The target was the glycogen synthesis protein GlgS from Enterobacteriaceae.

Target sequence: MQMNLQNLNEVQNYDFLAQSFAHMYATGHTIDIETITGNMPEEVRKWFLERYEHYCKQALSEGVPEAH

Starting antibody Fv, numbered sequentially along each chain: VH: EVQLVESGAEVKKPGASVKVSCKASGYTFTSLDIHWVRQAPGQRLEWMGWINPLFGMSKYSQKFQDRVTITRDTSASTAYMELSSLRSEDTAIYYCARELKVKTDNGIWTSTVALAYWGQGTLVTVSS VL: QSALTQPASVSGSPGQSITISCTGTSSNIGAYDSVSWFQQHPGKAPKLMLYDVSKRPSGVSSRFSGSKSGNTASLTISGLQAEDEADYYCSSYASGRTIVFGGGTKLTVL

Computed backbone of the complex, before any changes:
């Protein structure tokens, strides 16, 4: 992954979103991932879905409380 | 229109395996988890597990973990539940069910672990 | 894994209101607001009547309402009708995206 100011901000934003969506999934709620990722370039979408899957597996194994 | 259509009834002997299919239509198959729930005659509903069709990731009830495998084929929009080492107490109707899709107050579509759409059920009879 | 506790049966007359209880633990009903209620007529698949404790899916009558206090959820059916005679099941989310069902309640309309 090549780093510059624009790419770094995008990676951080997408990684945060993937983690946030995985947290929701682990509490019994699922964001419409197909719609959210539909406008992403293919490489970005593939990377985002891999991060989302990773965070989903992590959150399910750790147990996540319902947000207040 | 959302539909879940299950495979036909099966008669099995103890020790065999059964694989029930659940063909989904009317929505994007990979977008929503599918659960399997069984009901023995005159008994309560019993949750068996789910599959996330996007990733093929599954989770099983502790009771069934050693004998159940839940899979999917995205090109066929079909989920599968396989139960091995069958016993007479496994005689039941096996349902597939899809989570409810809802729209949040801010207009975003989500789902919740509420089983809104059900297949017609597959009777599996295990006779000795 | 603990089942949710429901009364085995309840009865009521047409036009009355009835309530079905569903008691779990602090690790399911007490921890999450993901309680569902299902109606099941003989020989048919369950039908979702309520989700997230009190929300109704499209097409479900406003005669069906739900609430929760502590570890106990409740389904209330007002204006009881003959067609409401069925089995009723509750379910709750439990951690790790697992689901636990209640034992079911047979509603008789007299």
């Amino acid at each position: 992954m090549q780093m510059n100011l624009q790419n770094l901000n995008e990676v951080q934003n997408y990684d945060f979103l993937a983690q946030s969506f995985a947290h929701m999934y682990a509490t019994g709620h699922t964001i419409d991932i197909e719609t959210i990722t539909g406008n992403m370039p293919e490489e970005v979408r593939k990377w985002f879905l891999e991060r989302y899957e990773h965070y989903c597996k992590q959150a399910l194994s750790e147990g996540v409380p319902e947000a207040h | 229109e959302v539909q879940l259509v299950e495979s036909g009834a099966e008669v099995k002997k103890p020790g065999a395996s059964v694989k029930v299919s659940c063909k989904a239509s009317g929505y994007t198959f990979t977008s929503l988890d599918i659960h399997w729930v069984r009901q023995a005659p005159g008994q309560r509903l019993e949750w068996m597990g789910w599959i996330n069709p996007l990733f093929g990731m599954s989770k099983y009830s502790q009771k069934f973990q050693d004998r159940v495998t839940i899979t999917r084929d995205t090109s066929a929009s079909t989920a599968y539940m396989e139960l091995s080492s069958l016993r007479s107490e496994d005689t039941a109707i096996y349902y597939c069910a899809r989570e409810l899709k809802v729209k949040t107050d801010n207009g975003i579509w989500t789902s919740t672990v509420a089983l809104a759409y059900w297949g017609q059920g597959t009777l599996v009879t295990v006779s000795s | 894994q603990s089942a949710l506790t429901q009364p085995a049966s309840v009865s009521g007359s047409p036009g009355q209101s009835i309530t079905i209880s569903c008691t779990g633990t602090s690790s399911n009903i007490g921890a999450y607001d993901s309680v569902s209620w299902f109606q099941q007529h003989p020989g048919k698949a369950p039908k979702l009547m309520l989700y997230d404790v009190s929300k109704r899916p499209s097409g479900v009558s406003s005669r069906f309402s739900g609430s929760k206090s502590g570890n106990t959820a409740s389904l209330t059916i007002s204006g009881l009708q003959a067609e409401d005679e069925a089995d009723y099941y509750c379910s709750s989310y439990a951690s790790g995206r697992t689901i636990v069902f209640g034992g079911g309640t047979k509603l008789t309309v007299l």

All structures and binding changes described here came from computational prediction, and none was measured.

## Heavy-chain I108L

Predicted affinity following heavy-chain I108L turned out unchanged. This CDR-H3 isoleucine only grazed target I31, and leucine brushed I31 and I36. Exchanging hydrophobic isomers at so marginal a contact apparently mattered little, and the starting design remained the parent sequence.

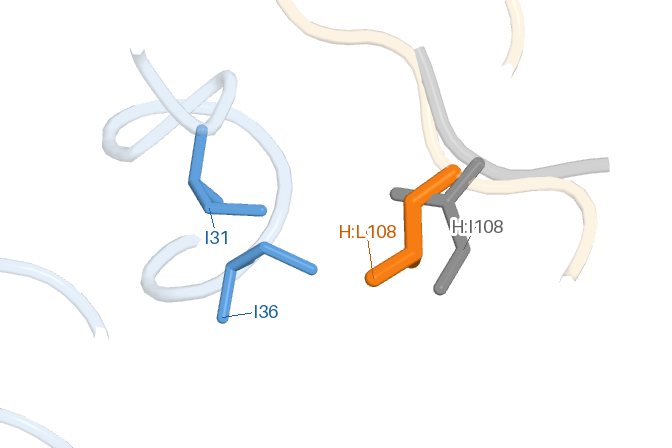
Heavy-chain I108L beside target I31 and I36, with the old side chain in gray, the new one in orange and target residues in blue. In every panel, a dashed line is a polar contact in that particular model; some don't hold up in repeat predictions, and the text doesn't count them.

## Heavy-chain S111A

In the heavy-chain S111A variant, the modelled interaction was preserved. Alanine lost the serine's side-chain hydrogen bond to target T30 but kept the backbone-to-backbone one. The hydroxyl at this CDR-H3 position therefore seemed dispensable, and the parent sequence stayed the same.

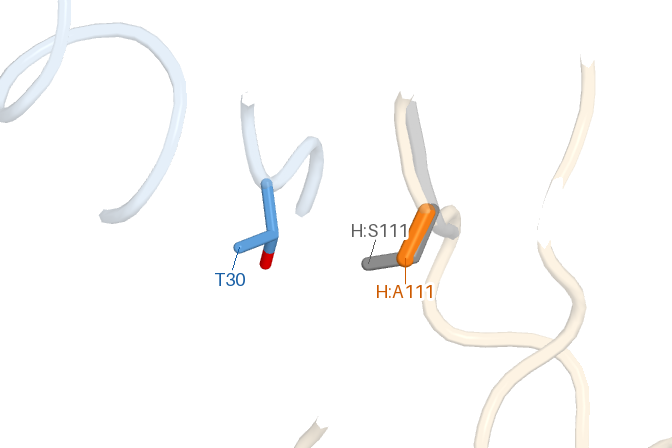
Heavy-chain S111A with target T30.

## Light-chain Y93I

Light-chain Y93I was predicted to improve binding. The CDR-L3 tyrosine had hydrogen-bonded to the backbone of target A26 and lain against T27 and G28, whereas isoleucine kept only the packing with T27. Lost contacts do not explain a gain, though a smaller, β-branched residue may have fitted more easily against this turn of the target. The mutant became the parent sequence.

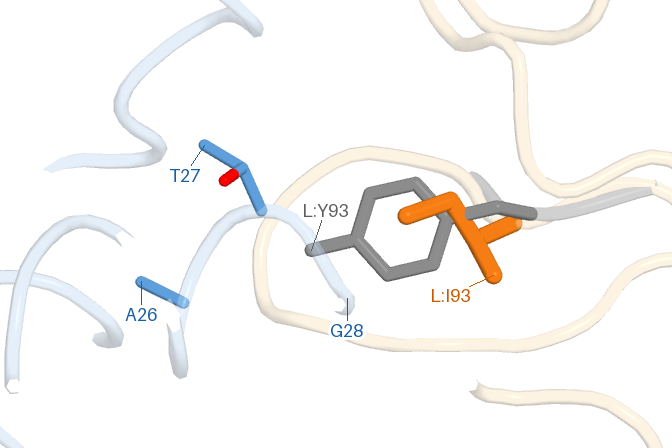
Light-chain Y93I with target A26, T27 and G28.

## Light-chain I93T

With light-chain I93T, computed affinity was maintained. Threonine made no persistent target contact, while heavy-chain S111 hydrogen-bonded to target T30 and light-chain R97 packed against G28. Since a polar residue of similar shape did as well, the earlier gain probably owed more to removing the bulky ring than to hydrophobic packing. Isoleucine was retained.

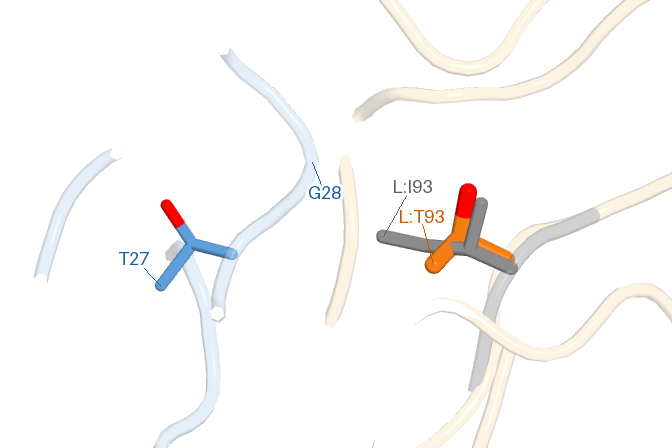
Light-chain I93T with target T27 and G28.

## Light-chain R97L

Light-chain R97L greatly diminished predicted binding. The CDR-L3 arginine had hydrogen-bonded to the backbone of target Y25 and to T30, while packing against Y25 and L60. Leucine still lay against Y25 and L60, and reached A26, but the hydrogen bonds vanished and the binding pose moved. Arginine's long reach and hydrogen-bond donors probably held the antibody in register, which hydrophobic contact alone could not do. The mutation was discarded.

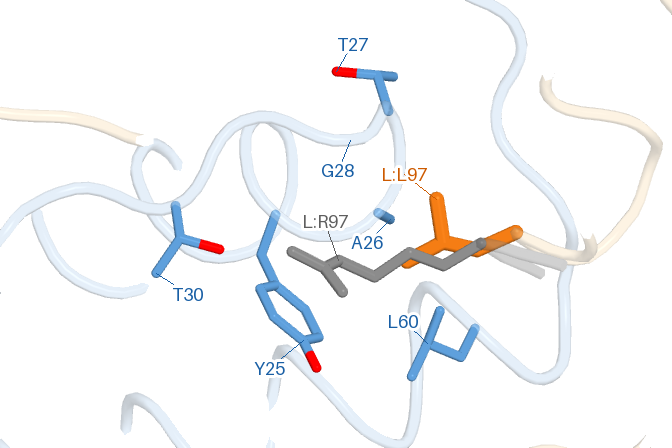
Light-chain R97L with target Y25, A26, T27, G28, T30 and L60.

## Heavy-chain F55L

The heavy-chain F55L mutant was expected to bind about as avidly as the parent sequence. In CDR-H2, phenylalanine had covered L49, Y52 and E53 on a target helix, and leucine kept the latter two. Nearby, heavy-chain L54 met target I33 and heavy-chain M57 met C56, while heavy-chain S111 hydrogen-bonded to target T30. An aromatic ring seemed unnecessary, perhaps because the neighbors compensated. The mutation was not carried forward.

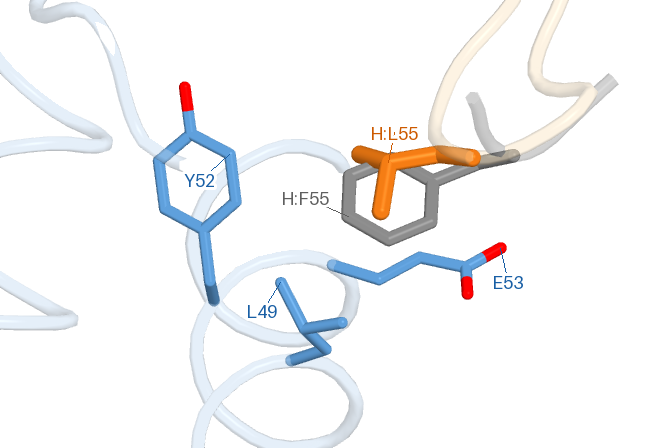
Heavy-chain F55L with target L49, Y52 and E53.

## Heavy-chain T112A

After heavy-chain T112A, predicted affinity was essentially the same. Both threonine and alanine at this CDR-H3 position only skimmed target G28 and H29, so there was little to lose. Light-chain D52 gained packing and a hydrogen bond with target H29, and heavy-chain S111 bonded to target T30, without net benefit. Threonine stayed.

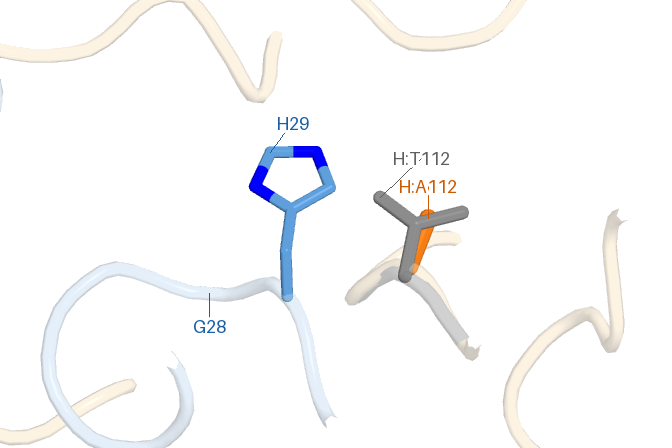
Heavy-chain T112A with target G28 and H29.

## Light-chain D33F

In the light-chain D33F variant, the computed interaction held steady. The CDR-L1 aspartate made a backbone hydrogen bond to target E66, but also placed a negative charge near that glutamate. Phenylalanine kept the bond, removed the charge and packed against E66, and the heavy-chain S111 bond to target T30 appeared again. Any repulsion had probably been mild, and the parent sequence was kept.

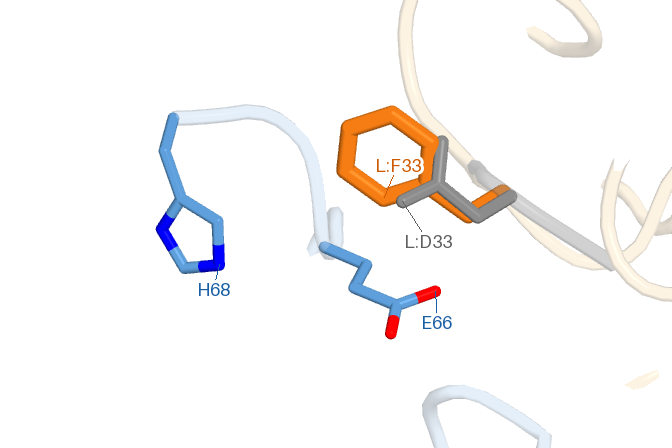
Light-chain D33F with target E66 and H68.

## Heavy-chain T112H

Heavy-chain T112H made no clear difference to predicted binding. Despite its size, histidine stayed in glancing contact with target G28 and H29. Elsewhere, heavy-chain T28 replaced heavy-chain T30 as the hydrogen-bond partner of target E34, and packed against it along with heavy-chain S31. Heavy-chain W50 lost its contact with target Y25. These exchanges apparently balanced, and the mutation was left behind.

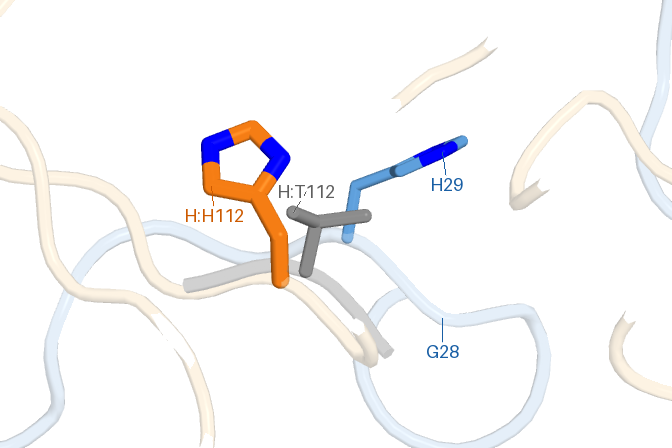
Heavy-chain T112H with target G28 and H29.

## Heavy-chain K59R

For heavy-chain K59R, modelled affinity remained level. The CDR-H2 lysine had scarcely reached target L60, whereas arginine packed against it. The swap conserved the charge, and the extra contact was presumably too modest to matter. Lysine was retained.

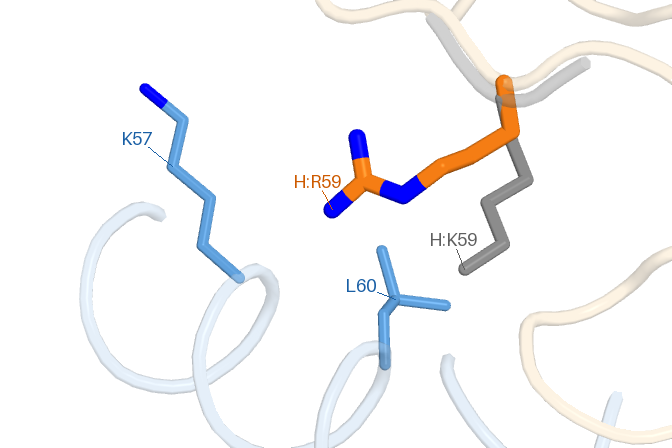
Heavy-chain K59R with target K57 and L60.

## Light-chain D33H

Light-chain D33H preserved predicted binding. Like phenylalanine, histidine removed the negative charge beside target E66 and kept the backbone hydrogen bond. This again suggested that the charge pairing had cost little, and the parent sequence was unchanged.

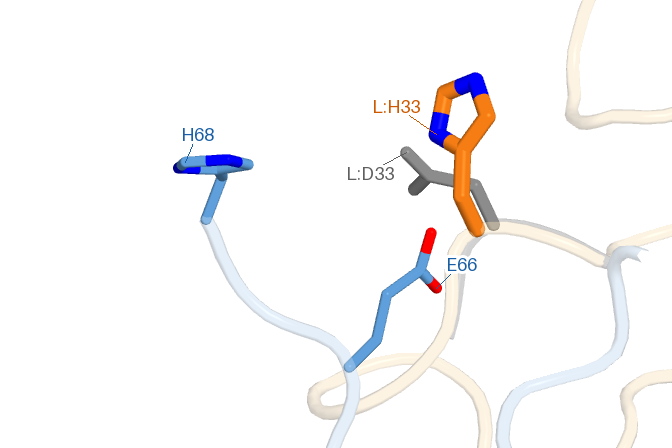
Light-chain D33H with target E66 and H68.

## Heavy-chain V102P

The heavy-chain V102P mutant was predicted to bind more avidly than the parent sequence. Valine in CDR-H3 had made no lasting target contact, but proline packed against target T30, which also gained a hydrogen bond from heavy-chain E99. Heavy-chain M57 reached target C56 and light-chain I93 reached G28, while light-chain R97 left L60.

Proline restricts the backbone, so it may have steadied this long loop in a shape suited to the target, besides adding a contact of its own. V102P joined light-chain Y93I in the parent sequence.

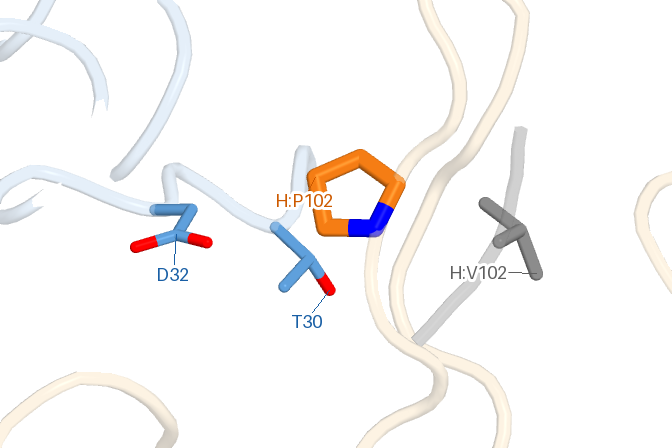
Heavy-chain V102P with target T30 and D32.

## Heavy-chain S111T

Predicted affinity following heavy-chain S111T showed no real change. In the new parent sequence, serine only brushed target H29 and T30, and threonine restored the backbone-to-backbone hydrogen bond with T30. Together with the alanine result, this suggested that several small residues served equally well. Serine stayed.

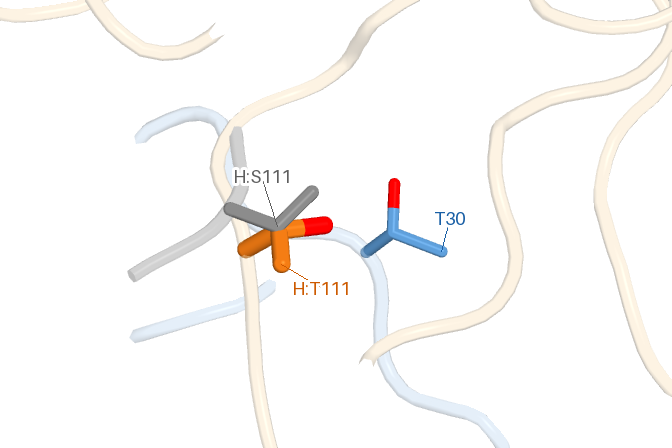
Heavy-chain S111T with target T30.

## Light-chain D33N

In the light-chain D33N variant, the modelled interaction was about as strong as before. By now the aspartate only grazed target E66 and H68, and neutral asparagine made no consistent contact. The position looked peripheral, and the mutation was not kept.

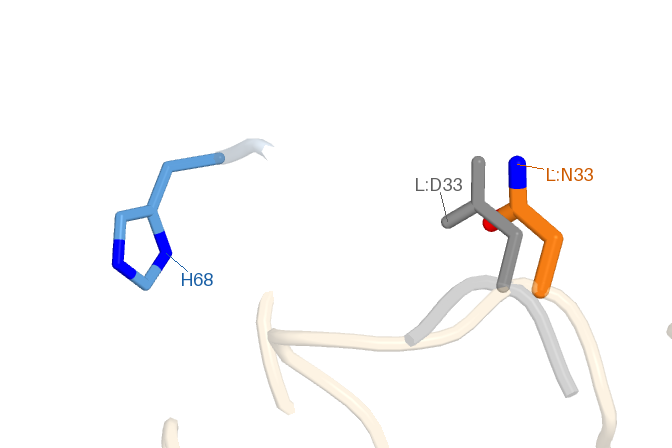
Light-chain D33N with target H68.

## Heavy-chain K101Y

Heavy-chain K101Y had no evident effect on predicted binding. The CDR-H3 lysine formed a salt bridge with target D32. Tyrosine packed against that aspartate instead, and heavy-chain S31 gained a hydrogen bond to it. Either these contacts compensated or the salt bridge had contributed little, as is common near solvent. Lysine remained.

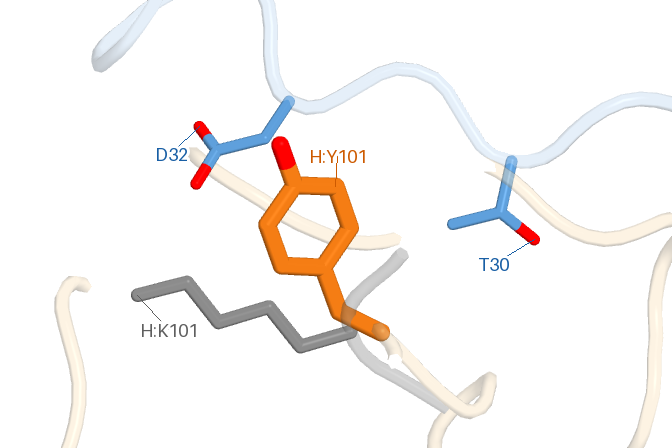
Heavy-chain K101Y with target T30 and D32.

## Heavy-chain L54I

With heavy-chain L54I, computed affinity was maintained. Leucine in CDR-H2 had lightly touched target I33 and L49, and isoleucine packed against both. Heavy-chain F55 also met target L49, heavy-chain T30 met E34, and heavy-chain S31 hydrogen-bonded to D32. The contacts did not explain why this fuller interface brought no gain, and leucine was retained.

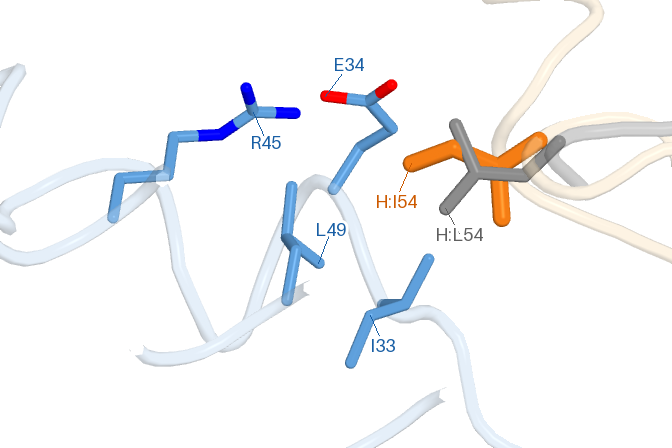
Heavy-chain L54I with target I33, E34, R45 and L49.

## Heavy-chain T112V

Heavy-chain T112V left predicted binding intact. Threonine in this parent sequence rested against target G28, whereas the similarly shaped valine only skimmed G28, H29 and T30. Heavy-chain T110 picked up target F21, and heavy-chain V113 picked up H29. As with alanine and histidine, the side chain seemed to matter little, and the mutation was not adopted.

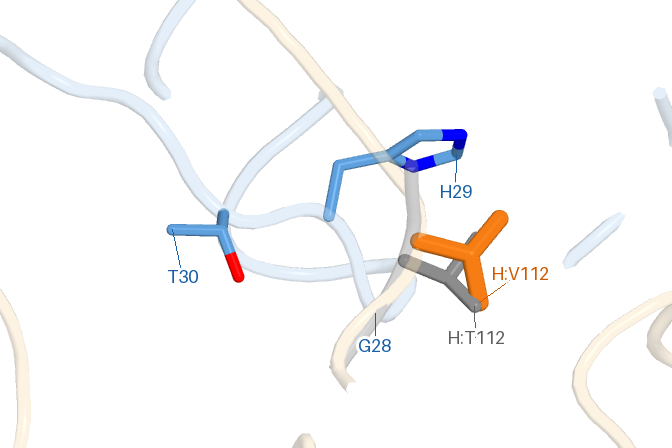
Heavy-chain T112V with target G28, H29 and T30.

## The final design and the target's preferences

The best design carried light-chain Y93I + heavy-chain V102P. It was predicted to bind far better than the starting antibody, with a confidently modelled interface.

Final sequence: VH: EVQLVESGAEVKKPGASVKVSCKASGYTFTSLDIHWVRQAPGQRLEWMGWINPLFGMSKYSQKFQDRVTITRDTSASTAYMELSSLRSEDTAIYYCARELKPKTDNGIWTSTVALAYWGQGTLVTVSS VL: QSALTQPASVSGSPGQSITISCTGTSSNIGAYDSVSWFQQHPGKAPKLMLYDVSKRPSGVSSRFSGSKSGNTASLTISGLQAEDEADYYCSSIASGRTIVFGGGTKLTVL

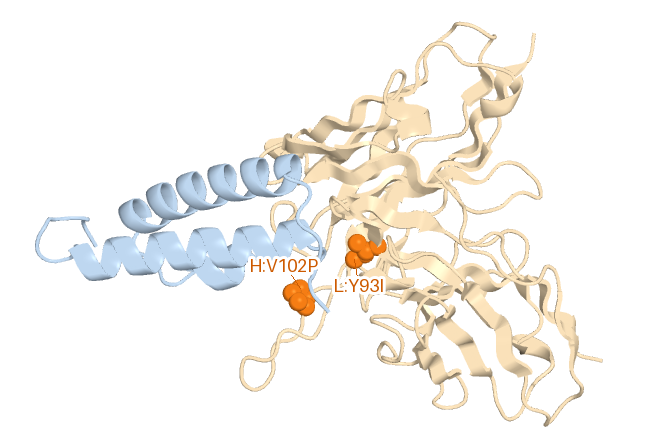
The final complex, with the target in pale blue, the antibody in pale orange and the side chains that differ from the start as orange spheres.

The predictions favored a binder centered on target Y25 through T30. Light-chain 97 wanted its arginine, which in the final model hydrogen-bonded to the backbone of target Y25 and H29 and packed against Y25 and A26. Light-chain 93 preferred a compact β-branched residue to tyrosine, and heavy-chain 102 favored proline against target T30.

Around these, heavy-chain D33 and N52 hydrogen-bonded to target Y25, heavy-chain E99 to T30, and heavy-chain V113 to the G28 backbone. Heavy-chain W50, F55 and M57 laid hydrophobic side chains along the target helix from Y52 to L60, and heavy-chain W109 covered F21. Of these, only F55 was varied, and leucine sufficed, so the requirements of the others remained untested.

Heavy-chain 54, 59, 101, 108, 111 and 112 and light-chain 33 tolerated every substitution tried, and neither added packing there nor removing the charge near target E66 improved predicted binding. The models argued chiefly against a bulky tyrosine at light-chain 93, and against trading the hydrogen bonds of light-chain R97 for purely hydrophobic contact.